The target is a UBC core domain-containing protein from Stentor coeruleus.

Target sequence: MRSRACRRLEKELVQIKRDHSSFEVIPSEDEELKWRVIFSAPEDCIYTGEKYALNFTFDDTYPVESPEVVFVGKPPVHEHVYSNGFICLSSLHSGWRPSFTVASTVLSIISMLASAKNKKKPKDDKEVVRTTKGQRSKDQSWEFHDETC

Starting binder sequence: DDDDDDDDDDIEEQNPEFVFQIIFVILNLIENGKKKAAEFIIKQVLKVFPGSKDVPELLEELKILLKELEKQ

Here is the predicted structure of the unmutated complex.
């Protein structure tokens, strides 16, 4: 029994492996519809030389609805990235479109990092981390005040 | 009966809005002197969108921009 989400993700995985690019996708051994993505920060930015990991969690609504995407391990220090790994980026939430893919999503996150001028946490980092414990990033009511990121 | 279940057209189609949004990022990087970051992002966009069916003019403009950056 294969859902539309599973078929879509199989096609995406083939395309990503063919293109081989700047990131690696590691599907979960134990959980359906969960991918780890490892990428290096671009050159010529304040994160150059760093590697980061993302967890993508999908369900059967993908790609009509966005996946949950969070940093795992040590997240970058960025005005739109919380210390628990949550990402405040409209294309992951209200700005998601079904034509987006894992690859385009990783590219959006890389672009967000490349655009940063300073390493600063969100001003509400402690409050958000405390109040969202045990909850999903995609279920939060995000306000996107700054379009530059 | 749809035996190949090939309703992936909107999934595999290139999204011009996405490419346009990334172009804004690329131009901003260039304006701020982050030339290598801009080059990297352009190369990734061209890999993510290997065909030119849906956004051929935008992809061609990115190729031209990449050549100009590499000349500097």
């Amino acid at each position: 029994m294969r859902s539309r989400a599973c078929r879509r993700l199989e096609k995406e995985l083939v395309q990503i492996k063919r293109d081989h690019s700047s990131f690696e996708v590691i599907p979960s051994e134990d959980e359906e519809l969960k991918w780890r993505v490892i990428f290096s920060a671009p050159e010529d930015c304040i994160y150059t030389g760093e590697k980061y990991a993302l967890n993508f969690t999908f369900d059967d609504t993908y790609p009509v609805e966005s996946p949950e995407v969070v940093f795992v391990g040590k997240p970058p220090v960025h005005e739109h990235v919380y210390s628990n790994g949550f990402i405040c980026l409209s294309s992951l939430h209200s700005g998601w479109r079904p034509s987006f893919t894992v690859a385009s999503t990783v590219l959006s996150i890389i672009s967000m990092l490349a655009s940063a001028k300073n390493k600063k946490k969100p001003k509400d980092d402690k409050e958000v981390v405390r109040t969202t414990k045990g909850q999903r990033s995609k279920d939060q009511s995000w306000e996107f005040h700054d379009e530059t990121c | 009966d749809d035996d190949d279940d090939d309703d992936d057209d909107d999934i595999e189609e290139q999204n011009p809005e996405f490419v346009f949004q990334i172009i804004f990022v690329i131009l901003n990087l260039i304006e701020n002197g982050k030339k290598k970051a801009a080059e990297f992002i352009i190369k990734q966009v061209l890999k993510v969108f290997p065909g030119s069916k849906d956004v051929p003019e935008l992809l061609e403009e990115l190729k031209i921009l990449l050549k100009e950056l590499e000349k500097q």

Every structure and outcome here reflects a computed prediction of the interface, and none comes from a laboratory measurement.

What happens when the binder's loop takes N to D at position 15? Predicted binding stays about the same. N15 only grazes the target's R97, S99 and F100, whereas D15 rests against R97 and F100 and forms a salt bridge with the arginine. An exposed charge pair competes with water, which may be why it adds so little. The starting design remains the incumbent, the best design so far and the base for the next mutant.

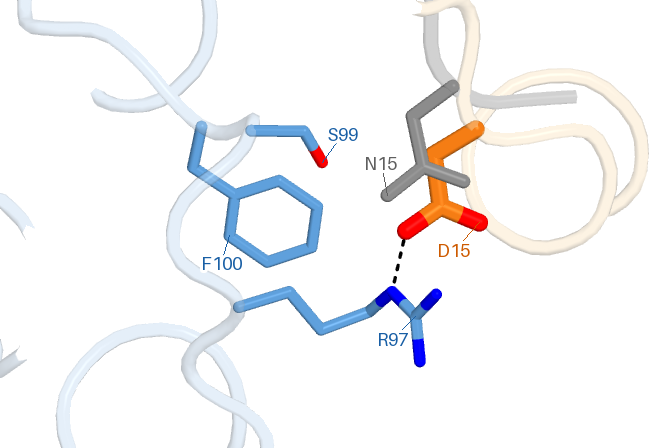
N to D at position 15, with the old side chain gray, the new one orange, and target residues R97, S99 and F100 blue. Here and below, any dashes link polar atoms that lie close in one sampled model; the description keeps to bonds found in a majority of the models.

Does a charge reversal, E to K at position 12, make a difference? The mutant is computed to bind about as well as the incumbent. Neither side chain keeps a lasting contact with the target from this loop position, and the swap is set aside.

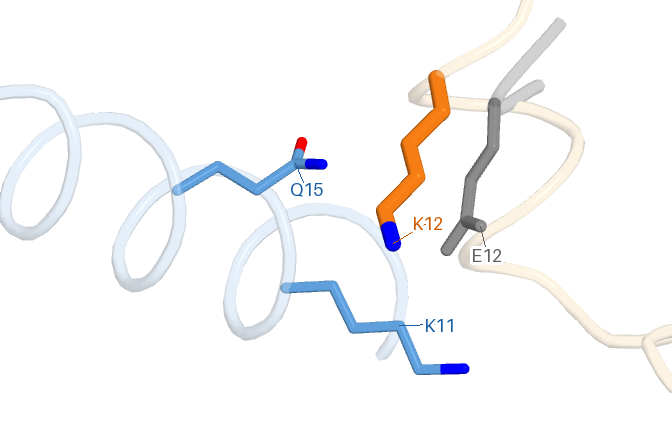
E to K at position 12, shown with the target's K11 and Q15.

How does the binder respond to G to Y at position 33 together with K to S at position 34? The pair is predicted to weaken binding greatly. Both original loop residues brush the target's D44, but the mutant cannot be placed reliably on the target. Glycine allows backbone shapes that other residues resist, so its loss could strain this turn between helices, though the two swaps cannot be judged separately.

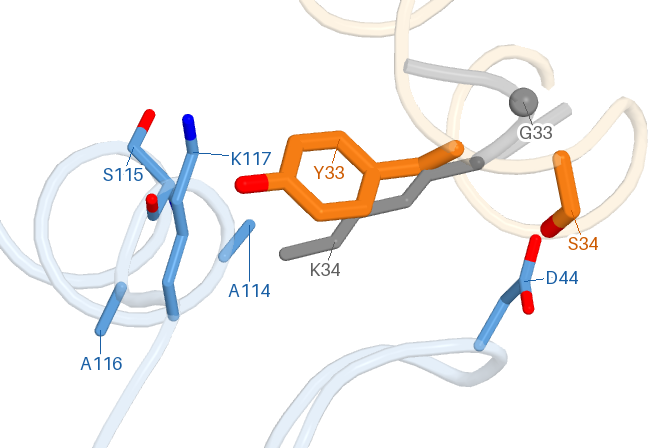
G to Y at position 33 and K to S at position 34, laid onto the incumbent's pose beside target residues D44 and A114 to K117.

What about I to S at position 41, in the binder's second helix? This mutant is a far poorer predicted binder. I41 lies against the target's S111, and with serine there the prediction finds no dependable arrangement of the complex. A small polar side chain probably leaves a gap where isoleucine supplies close packing.

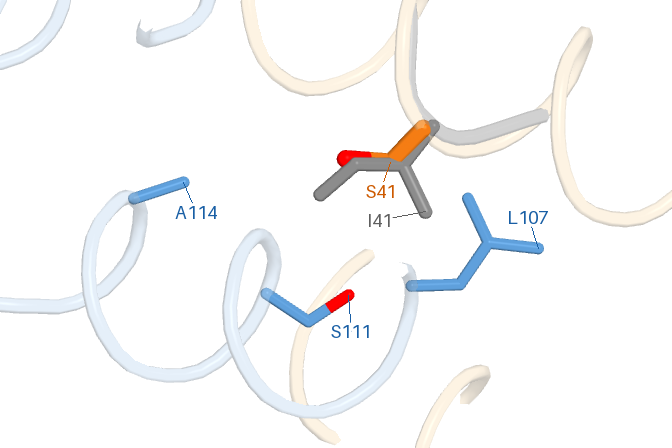
I to S at position 41, with the target's L107, S111 and A114.

Does side-chain length matter in E to D at position 17? Predicted binding is essentially unchanged. In the first helix, E17 forms a salt bridge with the target's R97, which the shorter aspartate hardly reaches. Meanwhile the binder's K36 and A37 gain contacts with the target's E43. Either these compensate or the bridge is worth little, and the incumbent stays.

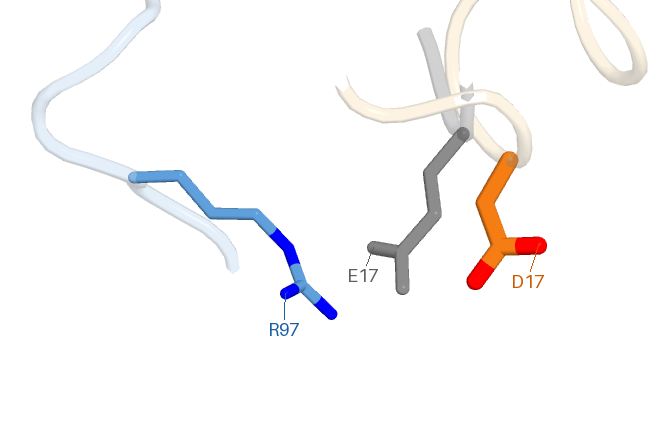
E to D at position 17, beside the target's R97.

What follows from K to E at position 34 alone? The swap is computed to be unfavorable. K34 lightly touches the target's D44, while the mutant's placement is too uncertain to read contacts from. Repulsion between the new glutamate and that aspartate is a plausible cause.

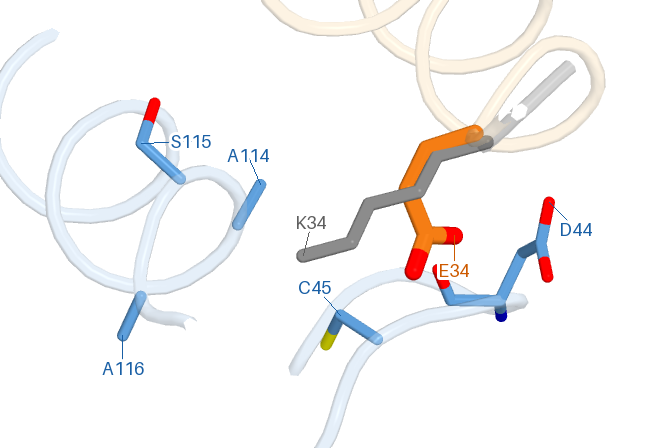
K to E at position 34, overlaid on the incumbent's pose with target residues D44, C45 and A114 to A116.

How do N to E at position 32 and V to I at position 45 fare together? They are predicted to strengthen binding greatly. At the end of the first helix, N32 scarcely meets the target's K117, but E32 forms a salt bridge with it. In the second helix, I45 sits against the target's L107 as valine does, and its extra carbon may fill the space more snugly. Either swap or both could be responsible, and both are carried forward in the new incumbent.

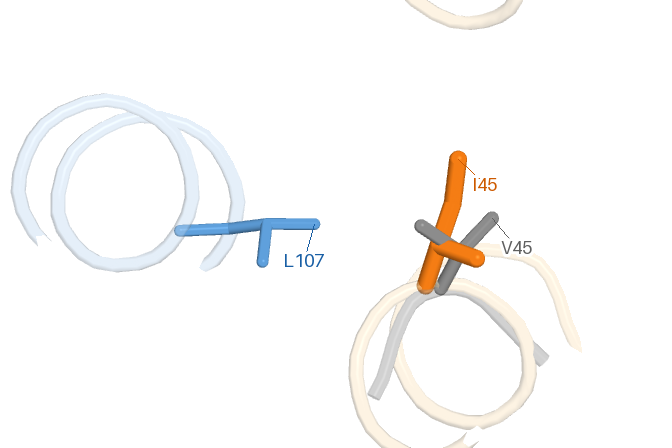
V to I at position 45, next to the target's L107.

What does a charge do further along that helix, with V to E at position 48? It is predicted to impair binding. V48 nestles against the target's A103 and S104, whereas E48 hydrogen bonds to the target's H20 and T101. Although some contacts appear elsewhere, the binder's F40 leaves the target's S22 and P42, and the binder's D8 loses its salt bridge to the target's K11. The new polar contacts apparently do not repay the lost packing.

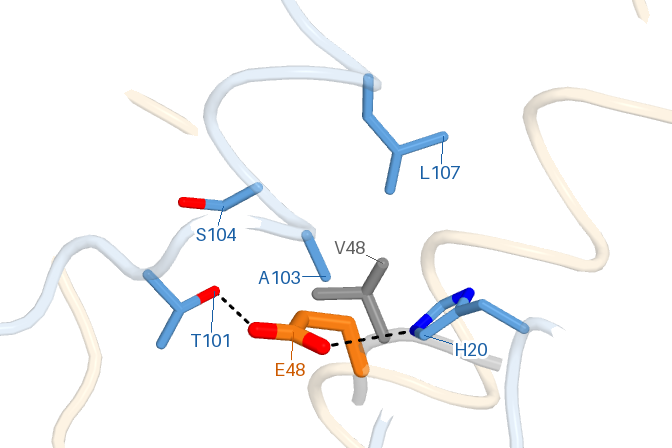
V to E at position 48, among target residues H20, T101, A103, S104 and L107.

Is the binder sensitive to I to A at position 11? Computed binding holds about level. This loop residue trades a faint contact with the target's R8 for an equally faint one with its S99. The bridge from the binder's D8 to the target's K11 disappears again, here without evident cost. The swap is not kept.

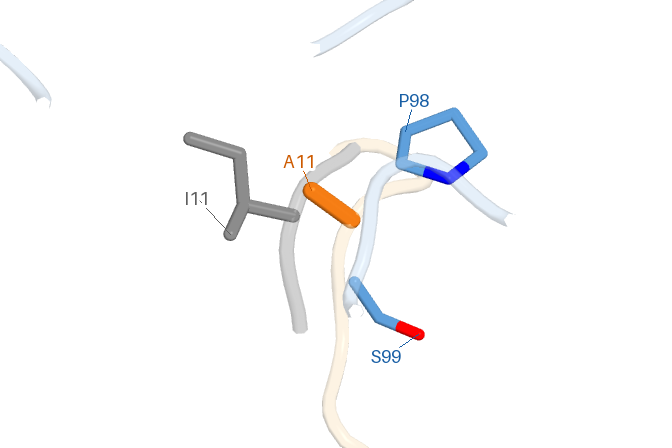
I to A at position 11, with the old binder laid onto the new pose near the target's P98 and S99.

What if two loop acids become amides, through D to N at position 8 and E to Q at position 13? The mutant is neither a better nor a poorer predicted binder, so the incumbent stands. N8 gives up the packing and salt bridge that D8 makes with the target's K11, and Q13 loses a glancing contact with the target's S99. This stretch of the binder seems to contribute little.

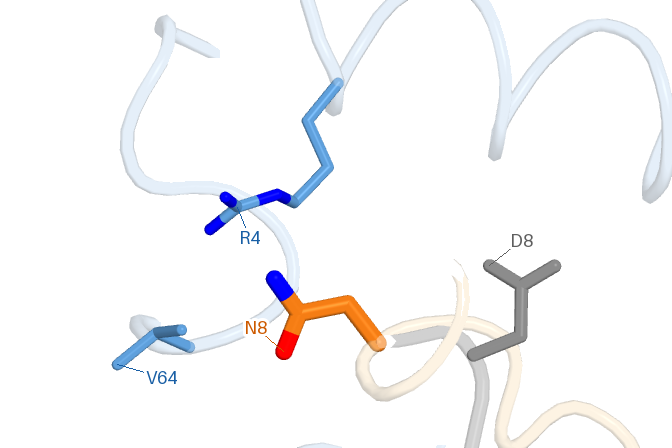
D to N at position 8, with the old binder laid onto the new pose and the target's R4 and V64 drawn.

How does Q to M at position 44 play out? It is predicted to improve binding. From the second helix, Q44 hydrogen bonds to the target's S22, while M44 instead settles among the target's F23, V106, L107 and I110. Methionine is flexible and nonpolar, and covering this hydrophobic patch probably outweighs the lost hydrogen bond. The binder's D8 also lets go of the target's K11. This mutant becomes the incumbent.

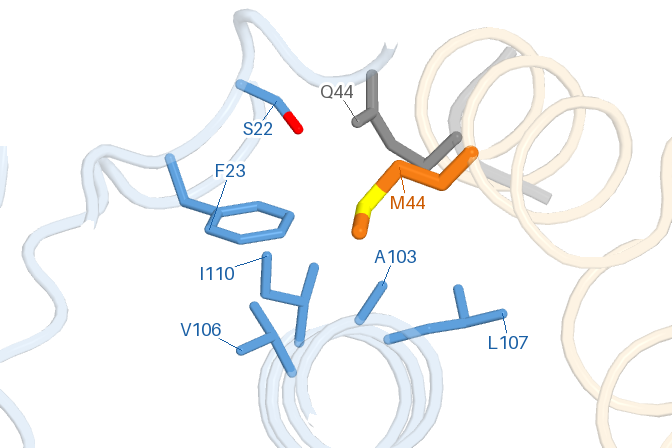
Q to M at position 44, with target residues S22, F23, A103, V106, L107 and I110.

What comes of G to L at position 33, with its neighbor left alone? The swap is computed to be strongly unfavorable. G33 has only a marginal contact with the target's D44, yet the leucine mutant has no trustworthy docked position. Both mutants with a bulky residue here fare badly, which suggests that the turn needs glycine's small size or backbone freedom.

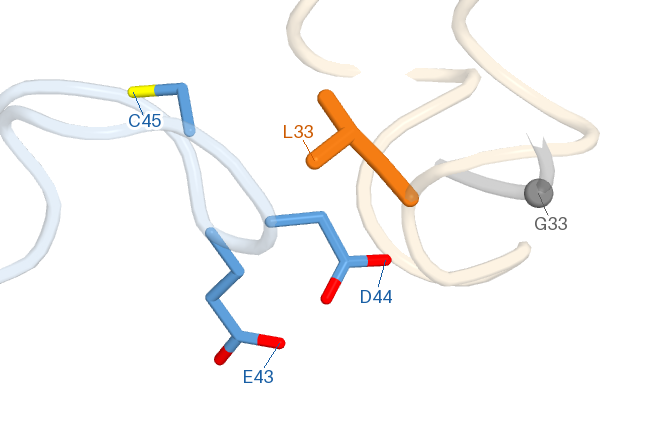
G to L at position 33, placed on the incumbent's pose beside the target's E43, D44 and C45.

Where do Q to M at position 14 and V to R at position 48 lead? Together they make a much poorer predicted binder. M14 loses a slight touch on the target's S99. R48 forms a salt bridge with the target's D19 and still meets A103, but lacks valine's contacts with S104 and L107. The binder shifts, separating its M44 from the target's V106 and its I45 from the target's L107. The swaps are not tested apart, but the earlier glutamate result supports the idea that position 48 suits a compact nonpolar residue.

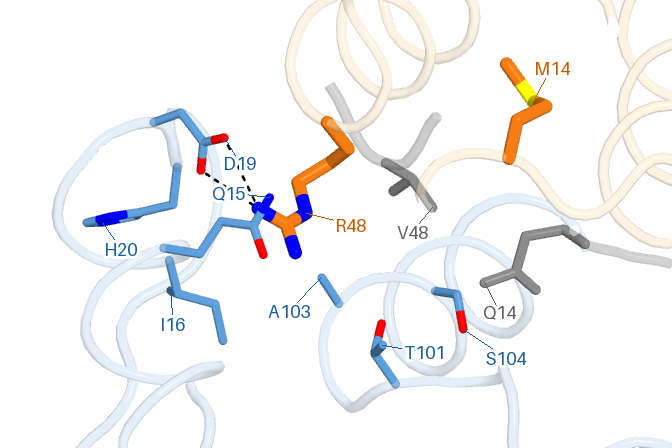
V to R at position 48 and Q to M at position 14, with target residues including D19, H20, A103 and S104.

What does an aromatic ring bring, in K to F at position 36? The swap is predicted to weaken binding. F36 keeps the backbone hydrogen bond and packing with the target's D44, but drops lysine's contact with the target's E43. The binder's A37 also loses its backbone hydrogen bond to E43, while its K47 gains a hydrogen bond to the backbone of the target's H20. A positive, flexible side chain likely suits the target's acidic loop better than a ring does.

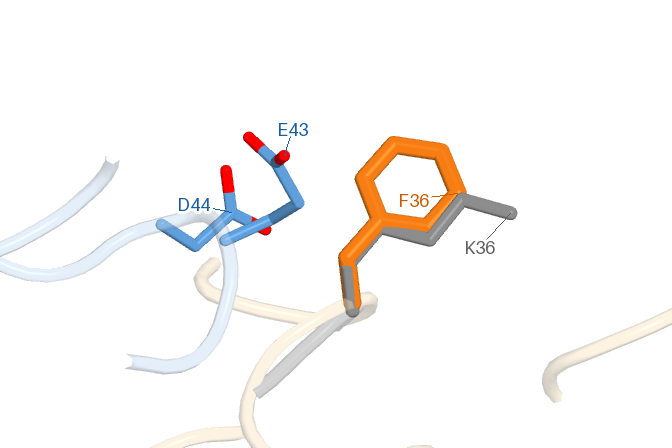
K to F at position 36, beside the target's E43 and D44.

Does Q to S at position 21 alter anything? Predicted binding is much as before. Neither residue at this site in the first helix engages the target consistently, and the incumbent is retained.

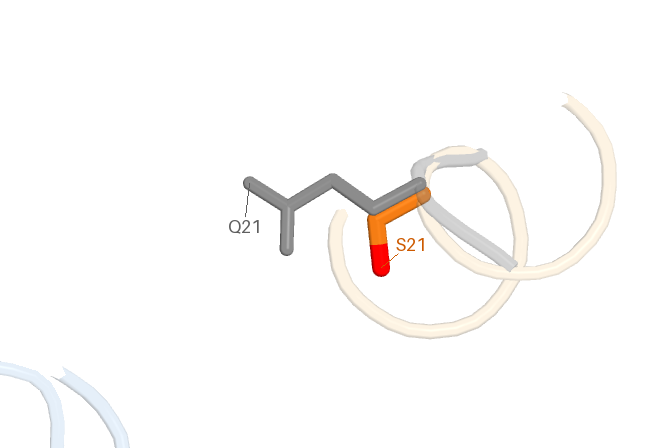
Q to S at position 21, with no target residue near enough to draw.

What is the effect of Q to E at position 14 combined with P to K at position 50? The mutant is a better predicted binder, and both swaps are kept. E14 skims the target's S99 just as glutamine does. P50 has no stable target contact, but K50 reaches from its loop to lie against the target's D19 and form a salt bridge, despite the like charge of the target's R18 nearby. That bridge is a tempting explanation, though no mutant isolates it.

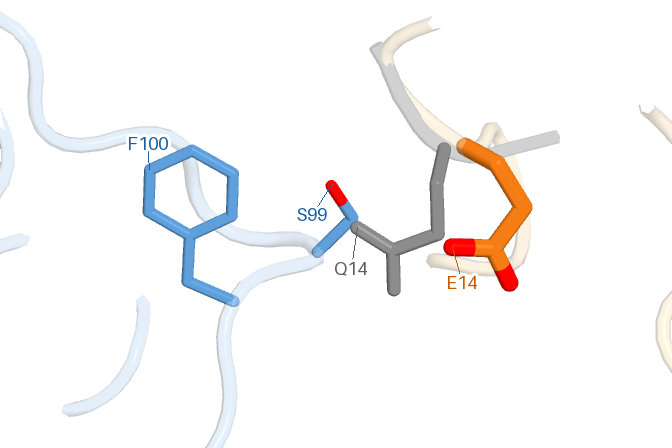
Q to E at position 14, with the target's S99 and F100.

This last incumbent is the best design overall and a far better predicted binder than the start. It carries Q to E at position 14, N to E at position 32, Q to M at position 44, V to I at position 45 and P to K at position 50.

Final binder sequence: DDDDDDDDDDIEEENPEFVFQIIFVILNLIEEGKKKAAEFIIKMILKVFKGSKDVPELLEELKILLKELEKQ

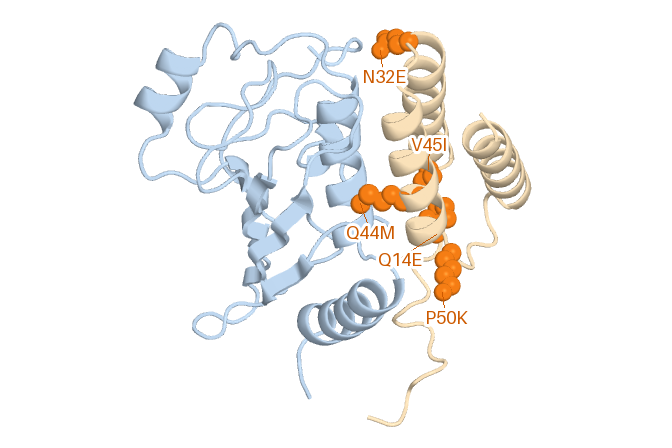
The whole final complex, with the target pale blue, the binder pale orange, and side chains that differ from the start as orange spheres.

For this target, the predictions favor a nonpolar binder face laid along the target helix that runs through A103, L107, S111 and A114. The binder's F18, I22, M44, I45 and V48 gather around the target's L107. Its V25 and I41 cover the target's S111, its L29 meets the target's A114, and its F40 rests on the target's S22, P42 and I110. Within that face, the preferred choices are a substantial hydrophobic side chain at position 41, a long, flexible one at 44 that reaches the target's F23, and a compact one at 48.

Around the edges, the predictions favor complementary charges: lysines at binder positions 34 and 36 by the target's acidic E43 and D44, where binder residues 35 to 37 also make backbone hydrogen bonds. An acid at position 32 facing the target's K117 and a lysine at position 50 facing its D19 belong to the favored design too, though each arrives with a second swap. Salt bridges to the target's K11 and R97 seem to matter little. The changes to avoid, on these predictions, are bulk in place of the binder's G33, an acid at 34, an aromatic ring at 36, a small polar residue at 41 and a charge at 48.